# Fitting a nanobody to TusB

How can a binder cover a patch of hydrocarbon while also satisfying the polar groups beside it? That is the problem posed by this site on the bacterial sulfurtransferase TusB, where helical residues with largely nonpolar side chains adjoin an exposed strand and loops bearing charges.

Target sequence: MKILHIIRDKGHELAISTALAQATLGGQGIAQEVAILLIHDAVLTNSDTLKGLKVFALKDDVEARGVGARCNVPLLDYKGMLGLVFESDRVITW

Starting nanobody (VHH): QVQLQESGGGSVQAGGSLTLSCAASGYTSDNNIVGWFRQAPGKENEGVAAILNKGDITTYADSVKGRFTISRDNAKDTVYLRMNSLKPEDTAIYYCASEDTDEGSLDDSRYWGQGTQVTVSS

Predicted structure:
């Protein structure tokens, strides 16, 4: 089961803790993959809070905010975002 | 709120063609994604094709590339799945789903149609 969290706000604690809890279940032999896509102001989230999670950020939003050099997560263009959503069994937007 | 209605399902012989329609009522945005998914008996739901409103960007499952085409008619708020060279393995209930990545949802942000049966005989 593939779960995608789309996060729009910087430092969204509930979304991050929910994704981490779900990822922990995957590590216990439950067939569950969890990913985060950061869009809008969420691309400004402190990367330390995202450790242990599979995280992507939307390239256009990173570039618009001038944080490309400081962004430590893989960037997706719109085609990459479409692919990520398409491959996911559940999508939760925060 | 978005409501989706699928149509165009039916029975065909292998090698035949069908076109499915997904009519949306409600609002759309540049970040609206419409996808086709299918579920065969005893199998998990799998993605077939999807289209993003912004730039008409499309993606396809490997199993349908070259045979299926997803397209959009903005004037009718309708997304189509043209299915050519159908195989018995394509037999499933086909669902359309709509997602707006700019709208919040606490559990699942996708809207789903009720599904339409496609049956491909040998």
């Amino acid at each position: 089961m593939k779960i995608l969290h789309i996060i729009r706000d910087k430092g969204h604690e509930l979304a991050i803790s929910t994704a981490l809890a779900q990822a922990t279940l995957g590590g216990q032999g439950i067939a569950q993959e969890v990913a985060i896509l950061l869009i809008h102001d969420a691309v400004l989230t402190n990367s330390d809070t995202l450790k242990g999670l599979k995280v992507f950020a939307l390239k256009d939003d990173v570039e618009a905010r001038g944080v490309g050099a400081r962004c430590n997560v893989p960037l997706l263009d719109y085609k990459g975002m479409l692919g990520l959503v398409f491959e996911s069994d559940r999508v939760i937007t925060w | 709120q978005v409501q989706l209605q699928e149509s165009g399902g039916g029975s065909v012989q292998a090698g035949g063609s069908l076109t499915l329609s997904c009519a949306a009522s409600g609002y759309t945005s540049d970040n609206n994604i419409v996808g086709w998914f299918r579920q065969a008996p005893g199998k998990e739901n799998e993605g077939v094709a999807a289209i993003l409103n912004k730039g008409d960007i499309t993606t396809y499952a490997d199993s349908v590339k070259g045979r299926f085409t997803i397209s959009r008619d903005n004037a009718k708020d309708t997304v189509y799945l043209r299915m050519n060279s159908l195989k018995p393995e394509d037999t499933a209930i086909y669902y359309c789903a709509s997602e707006d990545t700019d709208e919040g949802s606490l559990d699942d942000s996708r809207y789903w149609g009720q599904g339409t049966q496609v049956t491909v005989s040998s």

Residues are numbered sequentially along each chain, with no antibody numbering scheme. All structures and outcomes here are computed, and none has been confirmed by experiment. Each step makes one mutation in the nanobody and compares it with the current lead, initially the starting design. A mutation is carried forward only where stated.

## Step 1: I51D

Problem: What happens when an isoleucine in CDR2 becomes aspartate?

Solution: I51D is predicted to be severely damaging. I51 only grazes target L82, yet the variant cannot be placed on TusB with confidence. This position usually faces a nanobody's core, so a buried charge may disturb the support for CDR2.

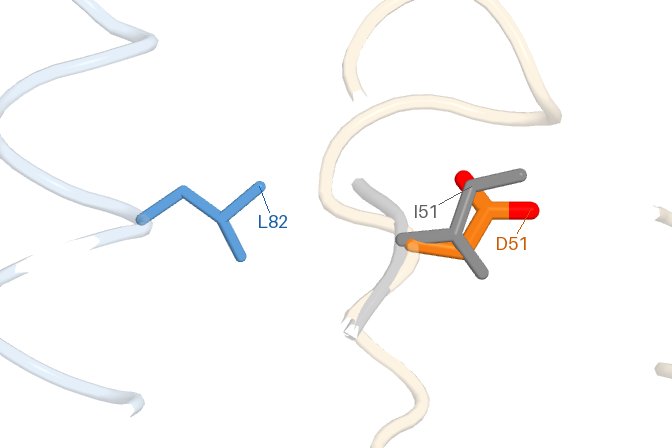
I51D, laid onto the earlier pose, is shown near target L82, with the old side chain gray, the new one orange and target residues blue. These views use one predicted model apiece and draw its polar contacts as dashes; the description keeps to bonds found in a majority of the models.

## Step 2: D108V

Problem: How does valine fare in place of this CDR3 aspartate?

Solution: The mutation is predicted to be highly damaging. D108 makes only glancing contact with target V91 and I92, but with valine no reliable binding arrangement emerges. The contacts do not explain this; valine's branching next to the backbone may distort the loop.

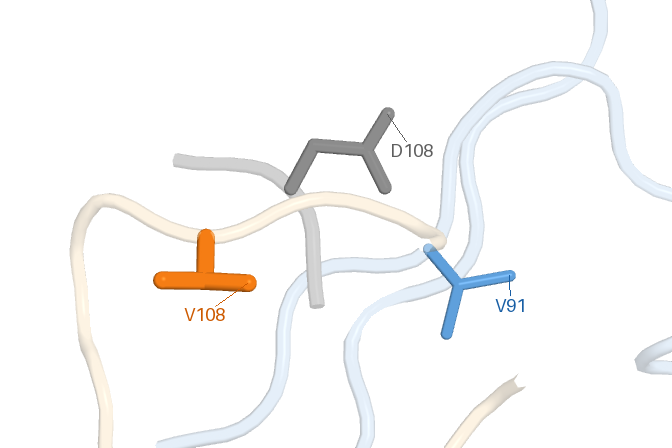
D108V is shown beside target V91.

## Step 3: T101V

Problem: What follows from exchanging a CDR3 threonine's hydroxyl for a methyl group?

Solution: T101V is predicted to be advantageous and becomes the current lead. Threonine rests against target I6, while valine reaches M81 as well. A nonpolar group of similar shape probably suits these oily neighbours better. Nearby, binder E99 loses its hydrogen bond to target T93 but gains contact with V85, and binder D108 bonds to the target backbone at V91.

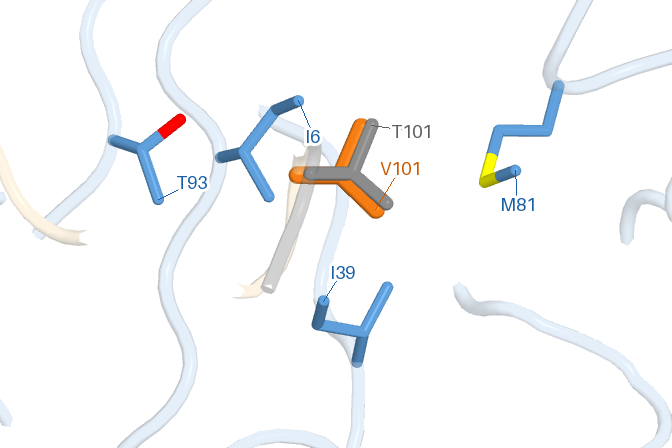
T101V is shown among target I6, I39, M81 and T93.

## Step 4: S105G

Problem: Does removing this CDR3 serine's side chain matter?

Solution: The change is predicted to be tolerated, with no clear gain or loss. Serine and glycine both form a backbone-to-backbone hydrogen bond with target T93, which needs no side chain. Binder D108 loses its bond to target V91 at no evident cost.

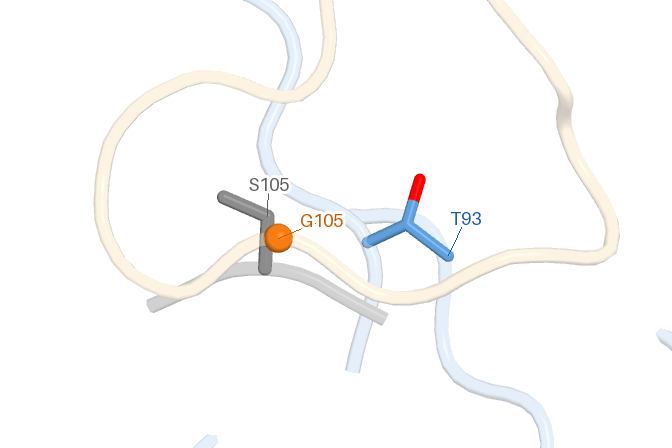
S105G is shown next to target T93.

## Step 5: R110Y

Problem: What does tyrosine do in place of arginine late in CDR3?

Solution: A strongly damaging effect is predicted. R110 hydrogen-bonds to the target backbone at V85 and S88, and the tyrosine variant has no dependable placement. Arginine's long, positively charged side chain suits exposed carbonyl oxygens near the end of a helix, a role that a rigid, neutral ring probably cannot fill.

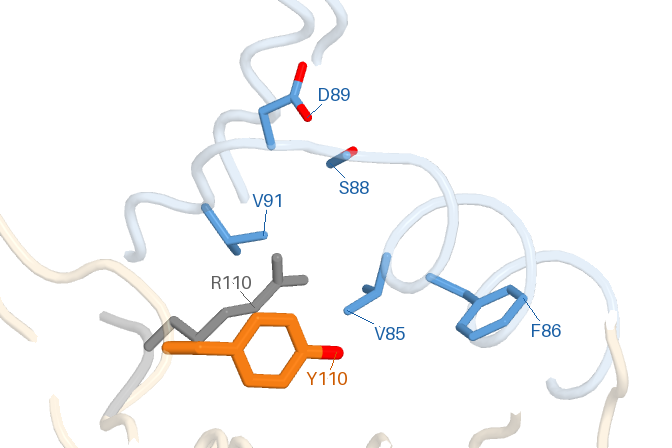
R110Y, laid onto the earlier pose, is shown near target V85, F86, S88, D89 and V91.

## Step 6: D108H

Problem: How does histidine compare with aspartate at CDR3 position 108?

Solution: D108H is predicted to be tolerated, leaving the design about level. In the current lead, D108 lies against target R90 and bonds to the backbone of V91, whereas histidine makes no lasting contact. Backbone bonds from binder S105 to target T93 and from binder S109 to target V91 also disappear, so the contacts do not explain the even result. Unlike valine, histidine is polar and does not branch beside the backbone, which may suit the loop.

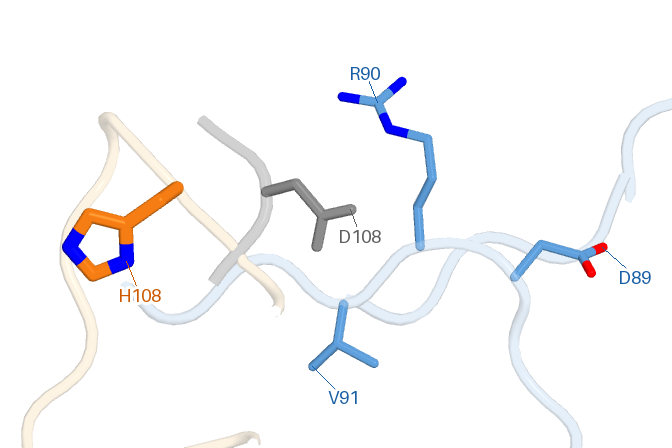
D108H is shown near target D89, R90 and V91.

## Step 7: K54L

Problem: What is the effect of turning a CDR2 lysine into leucine?

Solution: Leucine is predicted to be tolerated, with little difference either way. K54 both leans on target Y78 and hydrogen-bonds to it, and leucine keeps only the packing. This suggests that hydrocarbon contact with the ring can suffice.

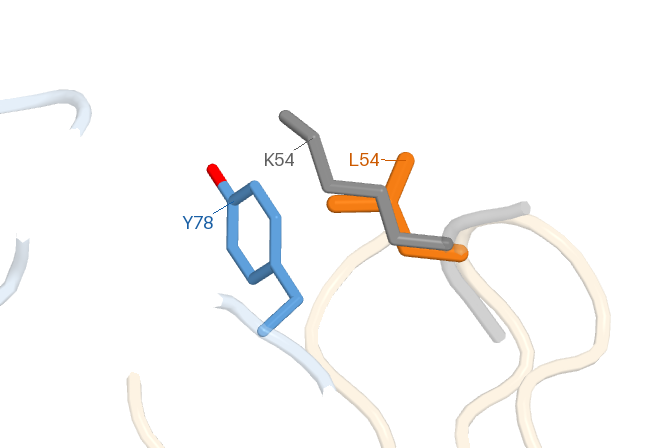
K54L is shown beside target Y78.

## Step 8: V101L

Problem: How does CDR3 position 101 respond to one more carbon?

Solution: V101L is predicted to be damaging. Valine touches target I6 and M81, but leucine retains only M81. Together with the threonine result, this suggests that the spot selects for compact shape as well as nonpolar character.

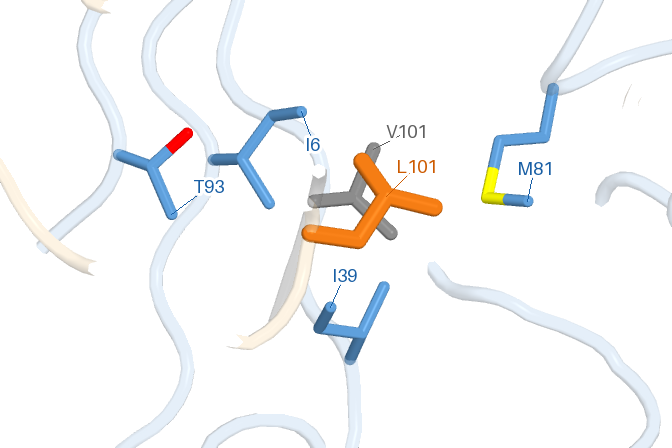
V101L is shown among target I6, I39, M81 and T93.

## Step 9: A50F

Problem: What happens when alanine at the start of CDR2 grows into phenylalanine?

Solution: The larger residue is predicted to be very damaging. A50 touches target F86, and phenylalanine adds L82 and V85, while binder D108 loses its bond to target V91. The ring probably crowds a closely fitted surface, so more contact need not mean a better fit.

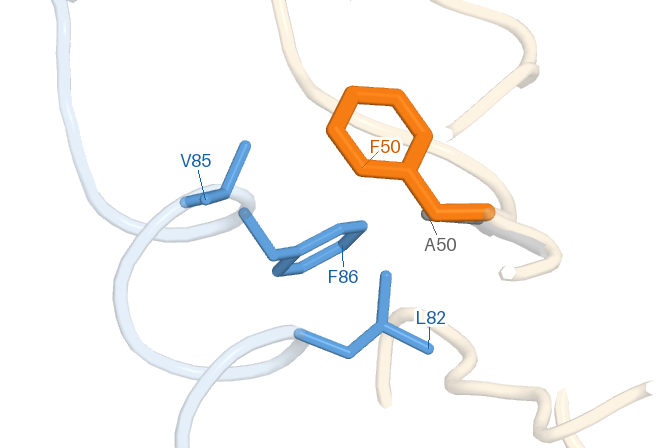
A50F is shown against target L82, V85 and F86.

## Step 10: L106G

Problem: What comes of replacing a CDR3 leucine with glycine?

Solution: The prediction is that L106G is advantageous, and it joins T101V in the current lead. Leucine has no persistent target contact, while glycine forms a backbone-to-backbone hydrogen bond with target T93. Binder G104 also gains a backbone bond to target R8, although binder D108 loses its bond to target V91. Glycine's flexibility plausibly lets the loop settle along the strand.

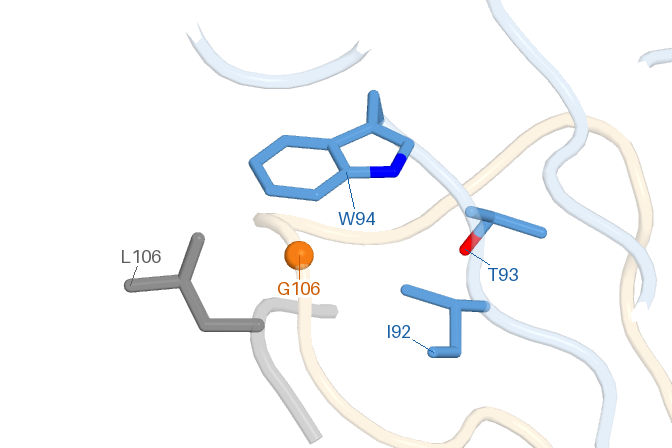
L106G is shown alongside target I92, T93 and W94.

## Step 11: D107E

Problem: Does lengthening this acidic CDR3 side chain make a difference?

Solution: D107E is predicted to be tolerated, with essentially no change. Although D107 pairs with target R90 in the starting design, in the current lead it merely brushes V91, I92 and T93. Glutamate does the same and preserves the charge.

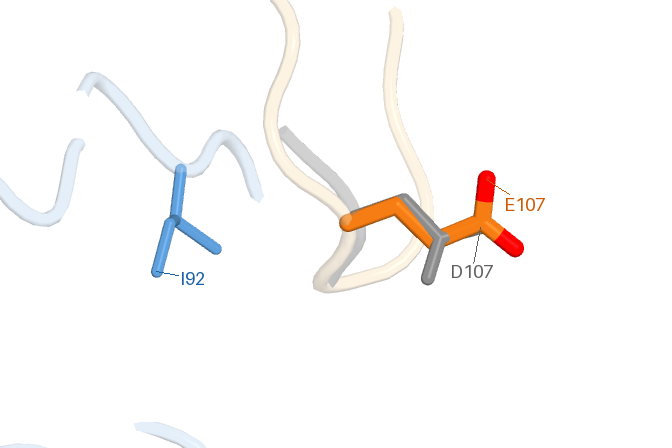
D107E is shown near target I92.

## Step 12: K54V

Problem: How does valine perform at CDR2 position 54?

Solution: It is predicted to be damaging. Valine still contacts target Y78 but lacks lysine's hydrogen bond. Leucine lacks that bond too and is tolerated, so the likelier cause is valine's shorter reach or its branching close to the backbone.

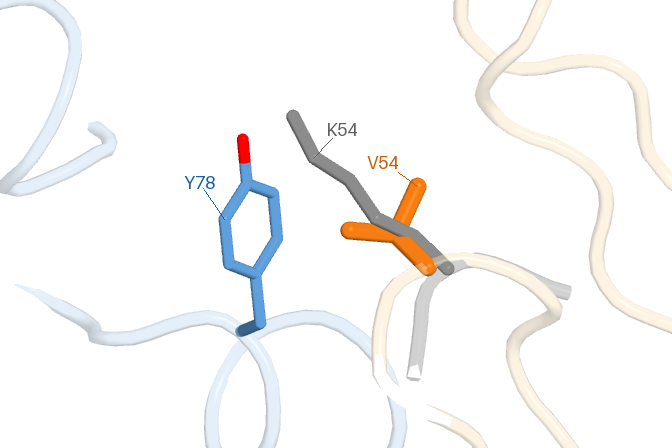
K54V is shown beside target Y78.

## Step 13: G106W

Problem: What does tryptophan bring to CDR3 position 106?

Solution: G106W is predicted to be damaging. Tryptophan packs against target W94, but the backbone bond to T93 is lost, as is the bond from binder G104 to target R8. Both bonds are also absent with leucine here, suggesting that bulk keeps the loop from its preferred path.

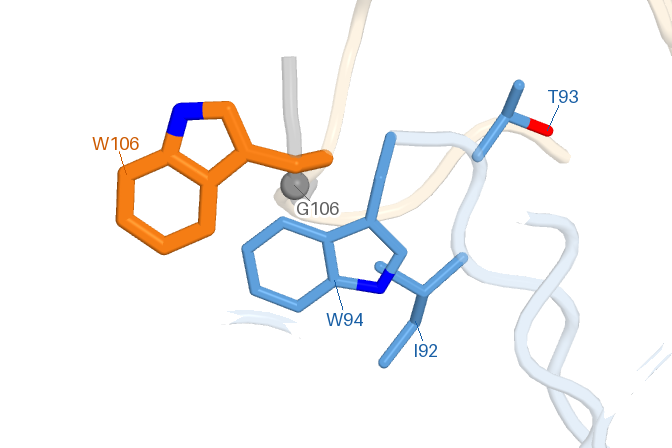
G106W is shown alongside target I92, T93 and W94.

## Step 14: T59Y

Problem: What results when a threonine at the end of CDR2 becomes tyrosine?

Solution: The predicted effect is damaging. Tyrosine keeps threonine's contacts with target L82 and F86, adds G83 and hydrogen-bonds to E87. Binder F37 also comes to touch target F86. These gains do not account for the decline, though the ring may shift how the nanobody sits on the helix.

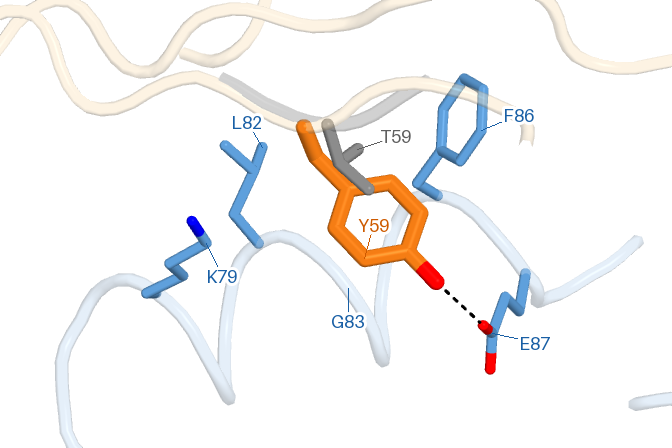
T59Y is shown with target K79, L82, G83, F86 and E87.

## Step 15: D102G

Problem: How does the design respond to glycine in place of this CDR3 aspartate?

Solution: D102G is predicted to be damaging. The backbone hydrogen bond to target R8 survives, but the bond to H40 goes. A carboxylate is a good partner for histidine, so its loss is a plausible cause, perhaps along with a looser loop.

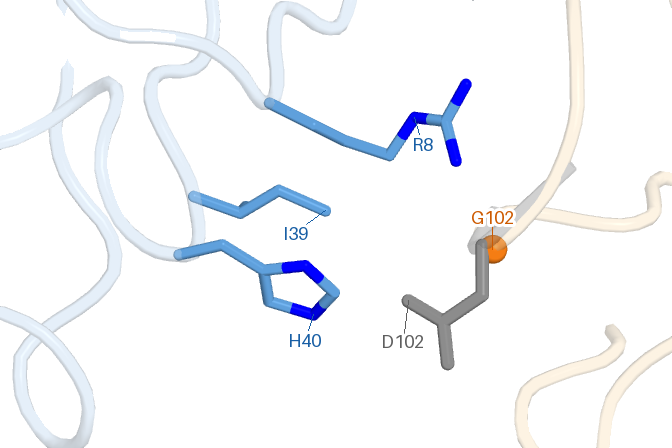
D102G is shown near target R8, I39 and H40.

## Step 16: T58Y

Problem: What does tyrosine do at CDR2 position 58?

Solution: T58Y is predicted to be tolerated, neither helping nor hurting appreciably. Both residues bond to target K79 through their backbone, which probably leaves the side chain free to vary. Binder L52 loses contact with target L82 without an apparent penalty.

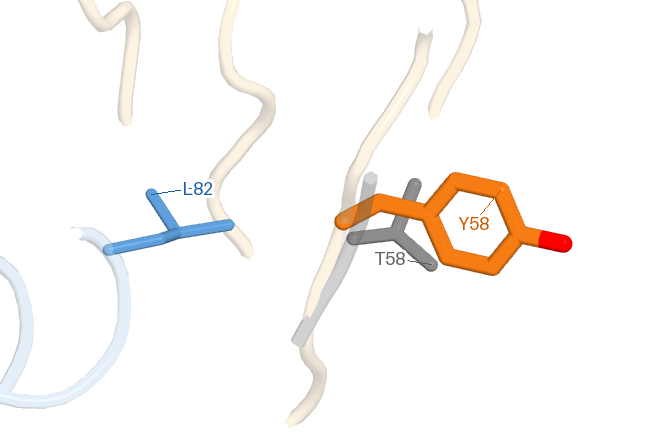
T58Y is shown near target L82.

## Step 17: E99L

Problem: What follows when glutamate at the base of CDR3 becomes leucine?

Solution: This mutation is predicted to be advantageous and is carried into the current lead. Both residues pack against target V85 and V91, but leucine probably avoids the cost of holding a charge against hydrocarbon. Meanwhile, binder S109 trades a hydrogen bond to the target backbone at V91 for one at T93.

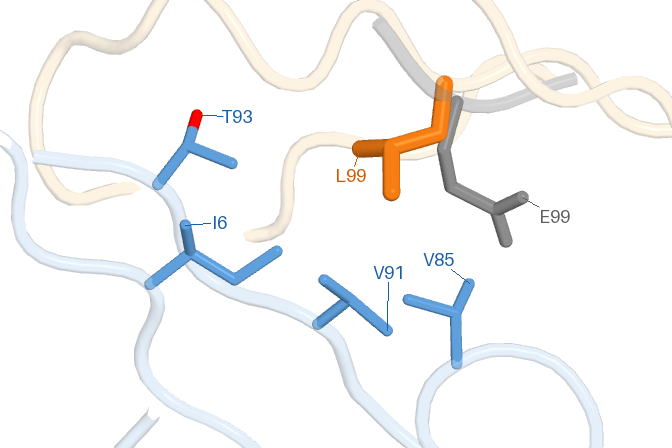
E99L is shown among target I6, V85, V91 and T93.

## Step 18: L99R

Problem: How does arginine fare at CDR3 position 99?

Solution: L99R is predicted to be severely damaging. Leucine nestles against target V85 and V91, while arginine leaves the complex without a trustworthy arrangement. The two valines seem to disfavor charge of either sign, and arginine's greater bulk may make it worse than glutamate.

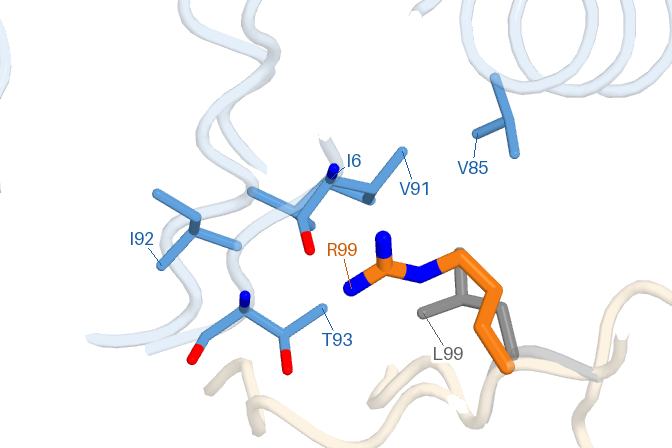
L99R, laid onto the earlier pose, is shown among target I6, V85, V91, I92 and T93.

## Step 19: I33W

Problem: What happens when an isoleucine in CDR1 becomes tryptophan?

Solution: The outcome is predicted to be heavily damaging. Tryptophan touches target L82 and V85 just as isoleucine does, but other contacts change. Binder R110 gains packing on target V91, while binder L52 leaves target L82, binder S105 loses its backbone bond to target T93, and binder D108 loses the salt bridge to target R90 that it makes in the current lead. The large ring probably pushes neighbouring loops out of position.

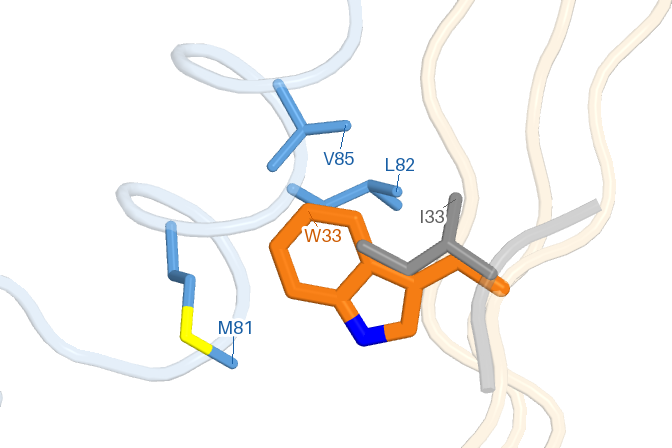
I33W is shown against target M81, L82 and V85.

## The resulting design

The best design overall is E99L+T101V+L106G, with all its mutations in CDR3. It is predicted to be far better than the start, and its interface is modelled with confidence.

Final sequence: QVQLQESGGGSVQAGGSLTLSCAASGYTSDNNIVGWFRQAPGKENEGVAAILNKGDITTYADSVKGRFTISRDNAKDTVYLRMNSLKPEDTAIYYCASLDVDEGSGDDSRYWGQGTQVTVSS

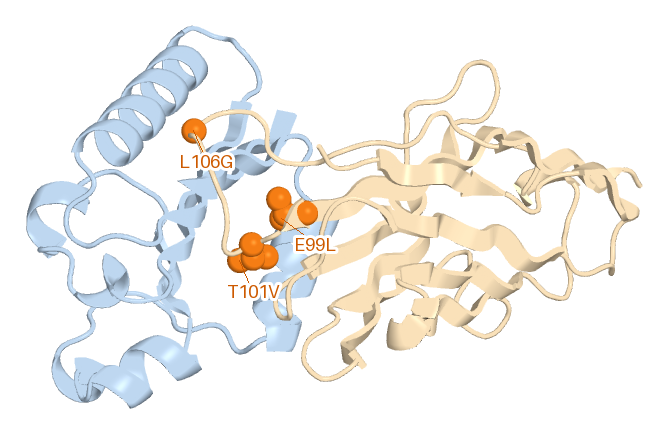
The final complex is shown with TusB pale blue, the nanobody pale orange and the side chains that differ from the start as orange spheres.

## What TusB wants from a binder

The predictions favor closely fitted hydrocarbon over the target's nonpolar patch: leucine at binder position 99 against target V85 and V91, and valine at 101 against I6 and M81. Binder I33, A50, L52, I57 and T59 cover the helical face from target Y78 to F86, while position 54 does best with lysine or leucine beside Y78.

Along the target's strand, they favor backbone pairing, with binder S105 and G106 meeting target T93 and binder S109 meeting V91. Glycine is preferred at 106. Around this, the favored polar side chains are binder D102, bonding to target H40, and binder R110, bonding to the target backbone at S88. The substitutions tried at 58, 105 and 107 make little difference.

The predictions disfavor large aromatic rings at binder positions 33, 50, 59, 106 and 110, charge at 99, aspartate at 51, leucine at 101, and valine at 54 or 108. Overall, they favor nonpolar side chains of just the size the surface allows, with CDR3 free to lay its backbone against the strand.